User: What is the target, and where does the binder sit?

Reply: The target is a Staphylococcus nucleoside diphosphate kinase. The site spans a largely hydrophobic face of its strands and the neighboring helices. All structures and binding outcomes here are computed, and none is measured.

User: The target sequence is: MERTFLMIKPDAVQRNLIGEIISRIEQKGLKIVGGKLMTVPQSLAEEHYSEHKSKPFYNNLIEFITSAPVFAMVVEAEDAVHISRHIIGKTNPSEATPGTIRGDLGLTVWKKHYSWI

The starting binder, a nanobody, is: QVQLQESGGGTVQPGGSLKLSCSAAPEIANYILLMGWFRQAPGQEREFVAGILLFVGDTYYADSVKGRFTISRDNAMNAVYLQMNSVKAEDTAVYYCAARLIFRSGGKGDGFSYWGQGTQVTVSS

Predicted structure:
Amino acid sequence: MERTFLMIKPDAVQRNLIGEIISRIEQKGLKIVGGKLMTVPQSLAEEHYSEHKSKPFYNNLIEFITSAPVFAMVVEAEDAVHISRHIIGKTNPSEATPGTIRGDLGLTVWKKHYSWI
Amino acid sequence: QVQLQESGGGTVQPGGSLKLSCSAAPEIANYILLMGWFRQAPGQEREFVAGILLFVGDTYYADSVKGRFTISRDNAMNAVYLQMNSVKAEDTAVYYCAARLIFRSGGKGDGFSYWGQGTQVTVSS
């Protein structure tokens, strides 16, 4: 059995999509084996991303990651990494295939700087 | 500011045992997804040794240390330990503690954003 990490980002949490995303995850045979709803403190976000402080996207990044809680989870399946990438879709929602979380739910992602399951 | 602090390095005879410790600062401890140990010998690339997925407790080992080394954590999950048994000359290296937090970093291969300063382990007769 393989395990991988997934995180529901603040934009989806603000849209009340935790339940919808979990439902899609479970429907594809991913077992949730750990989960935590947590708020990222601004000071920790600023320290963690300090290497980007001079970048034009920095203030938006800090505001985004601290704008709502995140739901962090570990999921398990025989091919969990590939299943998770398939279900979530491409990083840019406009390029994500219909039937994926990003394709169906239109989640906004900073394509040029970050790509992460 | 020190976010990860290693201790326990030193000199040990072949076949002996040594226990390394790494503590995480309280500011990051609750947000650690992965924590583990890497090592680097002179003239070698840094290599993975052992790791733990703190969210659920799963442990991972490089093939070269399986059955000899054991990674563990305390119940508060503020520290991890590397128990090194049946050590060999090839285990001589600087051992680094590393941590990856739950939020993304700038690159997938560099997902470990926090590193200790390293502790020397020397296996010698």

Reply: Numbering runs sequentially along each chain, without an antibody scheme. Replacements are always in the binder, and the residues they touch are the target's. Each variant is compared with the working design, the best so far.

User: What happens with L33V and I102L? L33 rests on target F5, and I102 on F5 and M38.

Reply: Predicted binding is much weaker, with no reliable pose. Shortening one side chain and moving the other's branch may spoil the fit around F5.

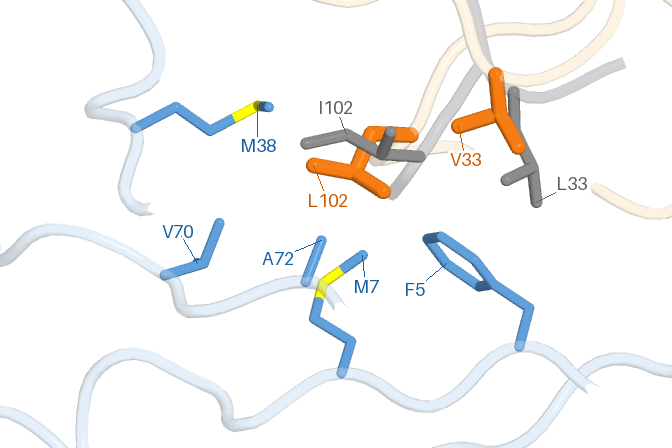
I102L and L33V near target F5 and M38, with old side chains gray, new ones orange and target residues blue. In every panel, a dashed line is a polar contact in that particular model; the text follows the consensus of the predictions, so the two can differ.

User: How about L33F, R100L and R104V? L33 touches F5, R100 has no consistent partner, and R104 grazes H48, Y49 and W110.

Reply: The combination is predicted to be very damaging, and its placement is uncertain. Phenylalanine might crowd F5, but losing two positive charges could also matter.

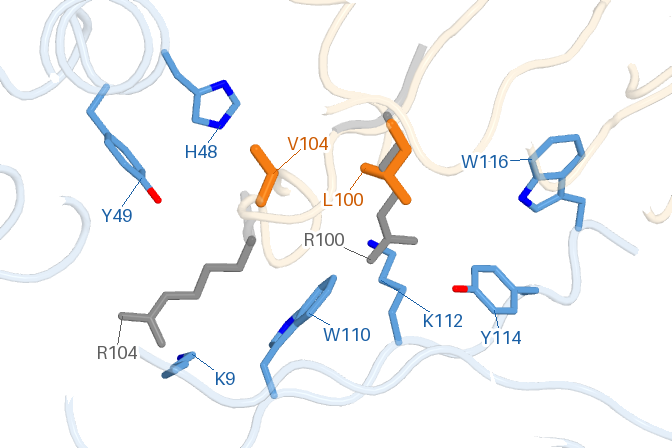
R104V and R100L with target H48, Y49 and W110.

User: And L33N with F103N? L33 meets F5, while F103 lies against V40, L44 and H48.

Reply: Predicted binding is greatly reduced, and no dependable pose emerges. Small polar amides probably cover these greasy surfaces poorly.

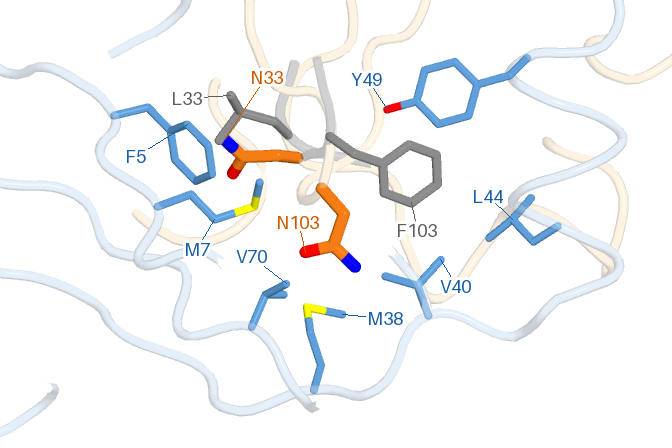
F103N and L33N, overlaid on the earlier design's pose, near target F5, V40 and L44.

User: N30 hydrogen-bonds to K36 through backbone, and V56 touches V33. What do N30M and V56L do?

Reply: They are computed to be highly unfavorable, leaving the pose unresolved. Methionine could keep a backbone bond, so altered loop shape or crowding by leucine may be responsible.

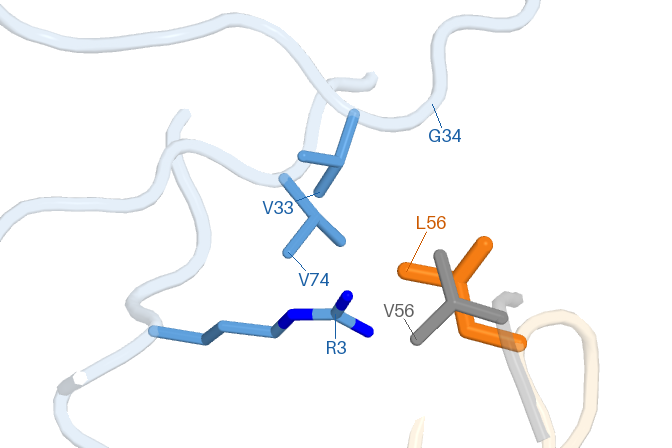
V56L beside target V33 and V74.

User: What about L33D, R100I and S105Y? Of these, only L33 has a steady contact, with F5.

Reply: Predicted binding is far weaker, without a trustworthy pose. Burying aspartate against an aromatic ring is likely costly, though the other replacements may contribute.

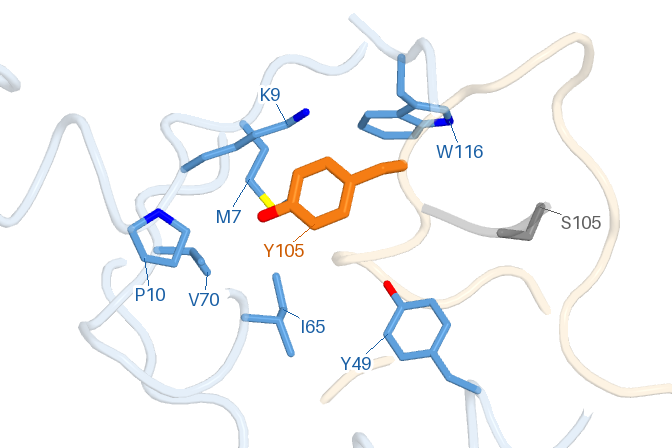
S105Y, overlaid on the earlier design's pose, near target K9, Y49 and I65.

User: Suppose we make R100T and Y114N. R100 has no regular contact, and binder Y114 just brushes L44, E47 and H48.

Reply: The pair is predicted to be severely damaging, with no clear placement. Such sparse contacts do not explain this; perhaps these residues support CDR3, the third binding loop.

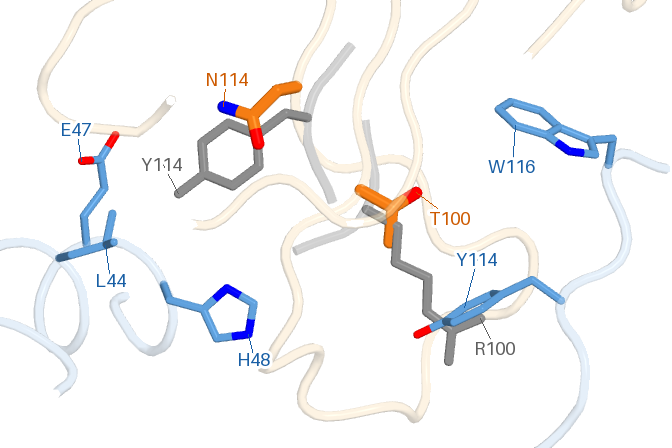
R100T and Y114N with target L44, E47 and H48.

User: How do Y31W, L33I and L53I fare? Y31 covers M38, P41 and L44, L33 meets F5, and L53 meets V74.

Reply: Predicted binding is sharply reduced, and the pose is unreliable. All three are hydrophobic replacements, which suggests that shape matters as well as greasiness.

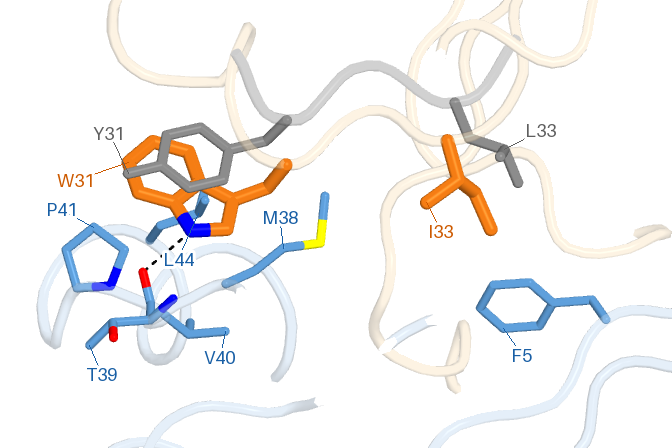
Y31W and L33I near target F5, M38, P41 and L44.

User: And L53I, D58I and I102Y? L53 touches V74, D58 forms a salt bridge with R3, and I102 contacts F5 and M38.

Reply: This variant is computed to be unfavorable, with no well-defined pose. Isoleucine cannot make the salt bridge, and tyrosine may be too bulky. The starting sequence remains the working design.

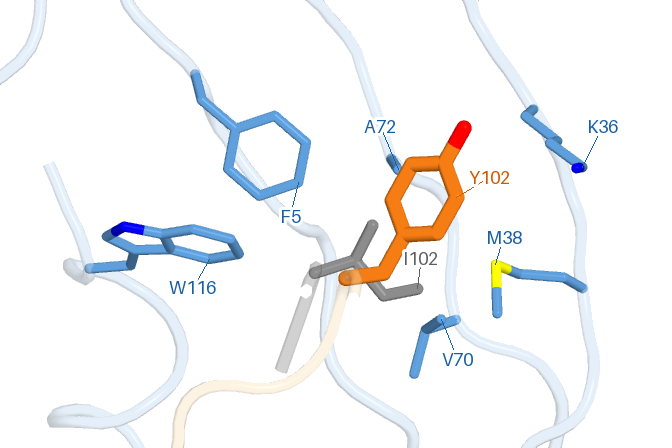
I102Y near target F5, M38 and A72.

User: What comes of F55L, L101F and K108G? F55 lies over G34, G35, K36, A72 and V74, L101 touches H48, and K108 has no steady partner.

Reply: Predicted binding is improved, and this becomes the working design. L55 trades A72 for M73, F101 spans V40, L44 and H48, and G108 stays free. Binder Y31, L33 and V56 gain V40, W110 and V74 respectively, while F103 gives up packing on L44 and H48. Leucine may suit the flat glycine patch and the ring may cover the helix better, but neither is tested alone.

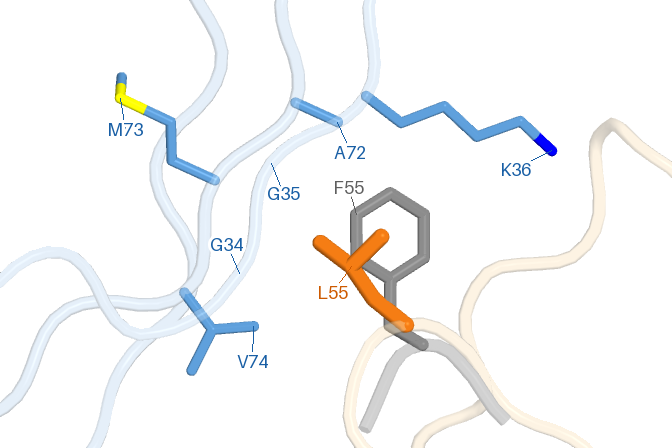
F55L over target G34, G35, M73 and V74.

User: What about L34I and F103L? L34 touches W116. F103 now contacts M7, V40, I65 and V70, with a backbone hydrogen bond to H48.

Reply: Predicted binding is stronger, so both are carried forward. I34 touches W110 instead. L103 keeps the bond and contacts M7, V40, H48, Y49 and I65. Binder Y114 gains a hydrogen bond to E47, while Y31 leaves V40, and binder Y60 and F112 leave W116. Leucine may fit this hollow better than a rigid ring, though I34 could share the credit.

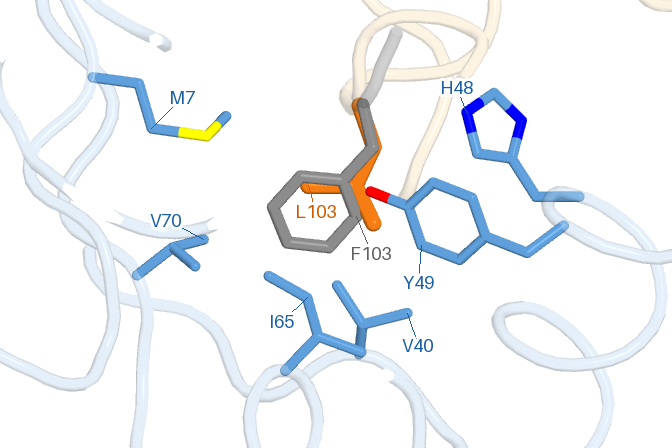
F103L among target M7, V40, H48, Y49 and I65.

User: S105 and G107 make backbone hydrogen bonds to H48 and E51, respectively. What do S105E and G107P do?

Reply: Predicted binding is reduced. E105 sits near the like-charged E51, P107 has no steady contact, and binder Y114 loses its bond to E47. Charge repulsion may contribute, as may proline, which stiffens the loop and lacks a backbone NH.

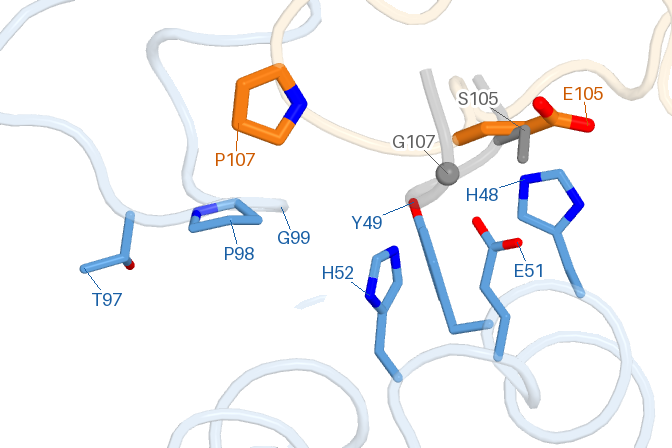
S105E and G107P near target H48 and E51.

User: How about N30D, L55H and I102F? N30 bonds to K36, L55 covers the G34 patch, and I102 touches F5, M7, M38 and A72.

Reply: Together they are predicted to be strongly damaging, and no settled pose results. Histidine may be too polar for the patch, and phenylalanine too large for isoleucine's place.

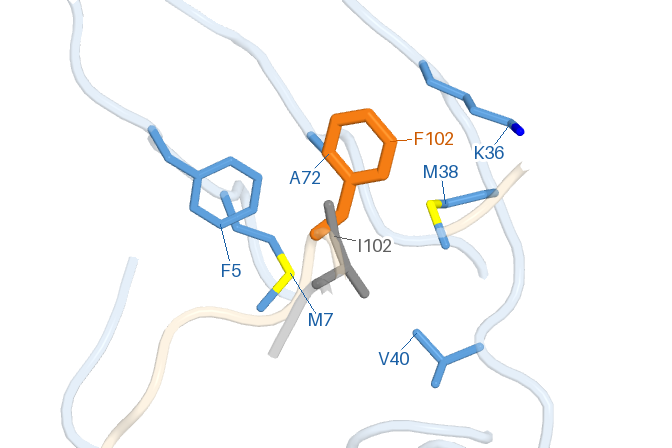
I102F among target F5, M7, M38 and A72.

User: And Y60V, R100Y and D110E, where no original residue holds a steady contact?

Reply: Predicted binding is much weaker. The pose shifts, with V60 on W116 and I117, Y100 on W110, and E110 free. Binder I102 gains V70, L103 gains A45 and Y114 bonds to H48, but F101 loses V40, I102 loses F5 and L103 loses M7. The new contacts apparently fail to compensate for the central ones.

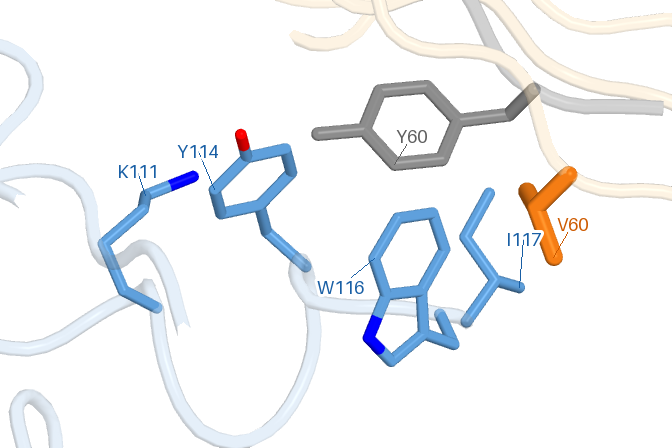
Y60V near target W116 and I117.

User: What of L55I and D110W? L55 touches G34, G35, K36, M73 and V74; binder D110 has no consistent partner.

Reply: They are computed to be very unfavorable. In a shifted pose, I55 keeps only G34, and the new tryptophan reaches S115 and W116. I102 gains V70 but leaves F5, L103 leaves M7, and I34 leaves target W110. Isoleucine's branching may fit poorly, or the tryptophan may draw the binder aside.

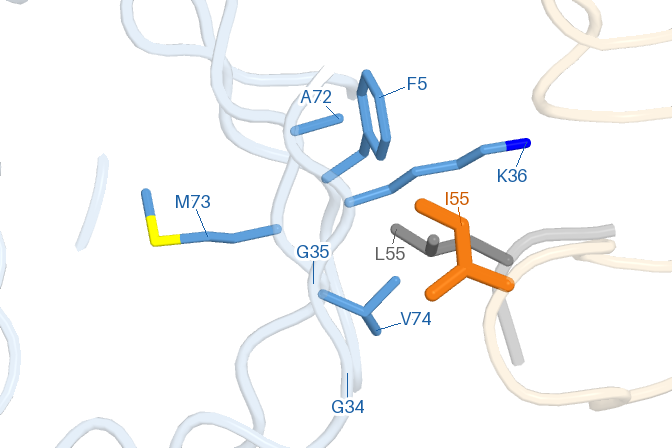
L55I near target G34, G35, M73 and V74.

User: Consider L33Y, I34K and L103Q. L33 touches F5, I34 touches W110, and L103 fills the hollow between M7 and H48. What follows?

Reply: Predicted binding is heavily reduced, with no credible pose. Adding polarity or charge at three hydrophobic contacts probably undermines their packing.

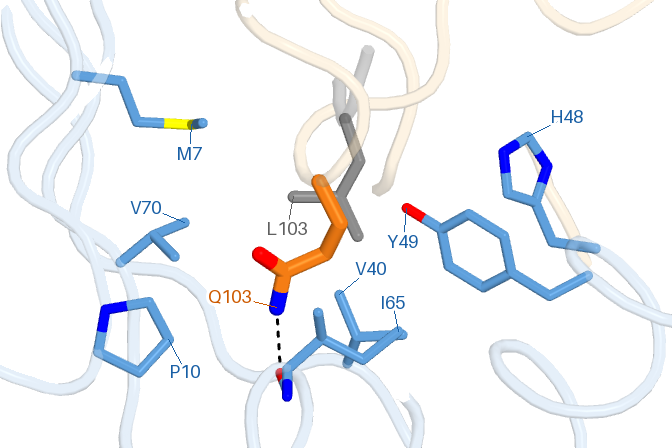
L103Q among target M7, V40, H48 and I65.

User: What about R104K, S105E and G109E? R104 and S105 make backbone hydrogen bonds to H48, and G109 has no steady contact.

Reply: The set is predicted to be advantageous and becomes the working design. The pose shifts: K104 rests against H48, neither glutamate has a steady partner, I34 loses W110 and F101 loses V40. These contacts do not readily explain the gain. Since S105E appears here too, its earlier setback may reflect G107P or its position near E51 in that pose.

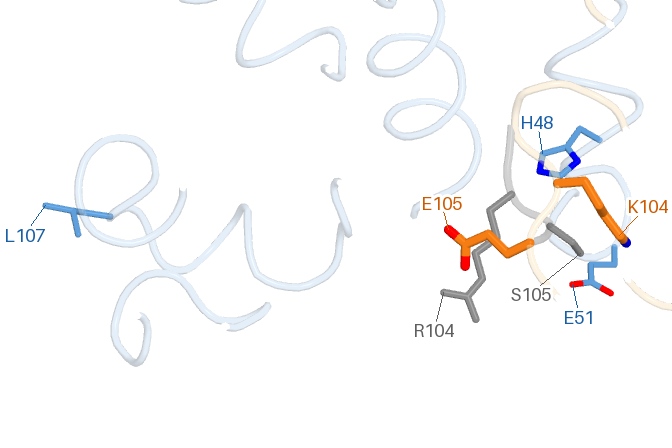
R104K and S105E near target H48 and E51.

User: And L54E, F101L and G111A? F101 lies on L44 and H48; the others have no regular contacts.

Reply: Predicted binding is far weaker. L101 keeps only L44, while E54 and A111 stay free. Binder Y114 packs against E47, and L103 loses M7. This fits the idea that a ring at 101 helps, although the other replacements could distort the loops.

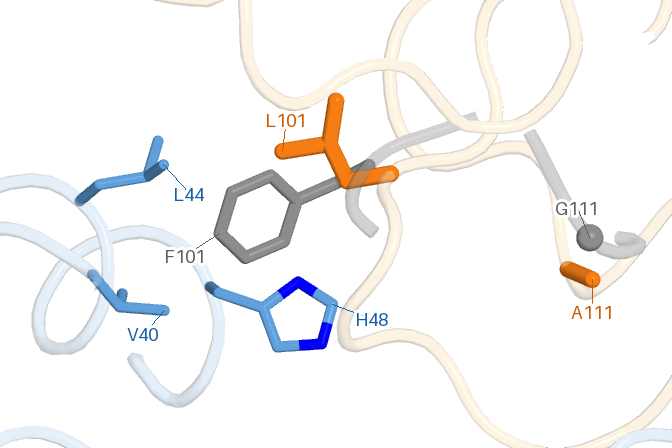
F101L and G111A near target V40, L44 and H48.

User: How do V56F and I102D fare? V56 touches V33 and V74, and I102 touches F5, M7 and M38.

Reply: They are computed to be highly unfavorable, with the pose undetermined. Aspartate probably puts an unpaired charge into a hydrophobic patch, and phenylalanine may crowd V33.

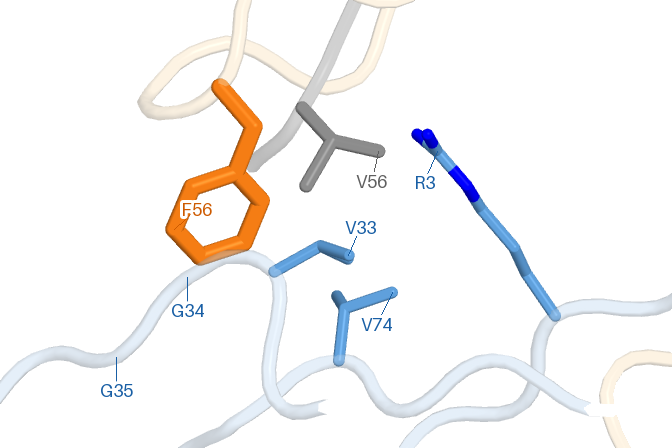
V56F beside target V33 and V74.

User: Which design is best overall?

Reply: It is the one carrying L34I, F55L, L101F, F103L, R104K, S105E, K108G and G109E. Its predicted binding is much stronger than the starting design's, and its modelled interface is confident.

Its sequence is: QVQLQESGGGTVQPGGSLKLSCSAAPEIANYILIMGWFRQAPGQEREFVAGILLLVGDTYYADSVKGRFTISRDNAMNAVYLQMNSVKAEDTAVYYCAARFILKEGGGEDGFSYWGQGTQVTVSS

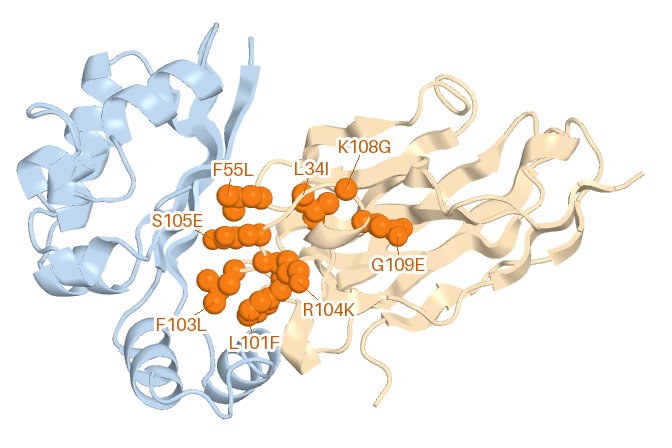
The whole final complex, with the target pale blue, the binder pale orange and side chains that differ from the start as orange spheres.

User: What does this target want from a binder?

Reply: The predictions favor closely fitted hydrophobic side chains. Binder L33 and I102 cover target F5, with I102 also reaching M7 and M38. L103 fills the hollow of M7, V40, H48 and I65. L55 lies over G34 and G35, beside the small V56 on V33 and V74. Aromatic Y31 and F101 flank target L44, and K104 rests on H48. Polar links complete the interface: binder D58 to R3, Y114 to E47, and N30 through backbone to K36.

The predictions disfavor polar or charged groups in the hydrophobic center, extra bulk at binder positions 33, 56 and 102, and reaching toward target W116 at the expense of F5 and M7. Every variant replacing binder L33, R100 or I102 is predicted to bind more weakly, so these are worth keeping. Because replacements always come in groups, each single-position preference remains an inference.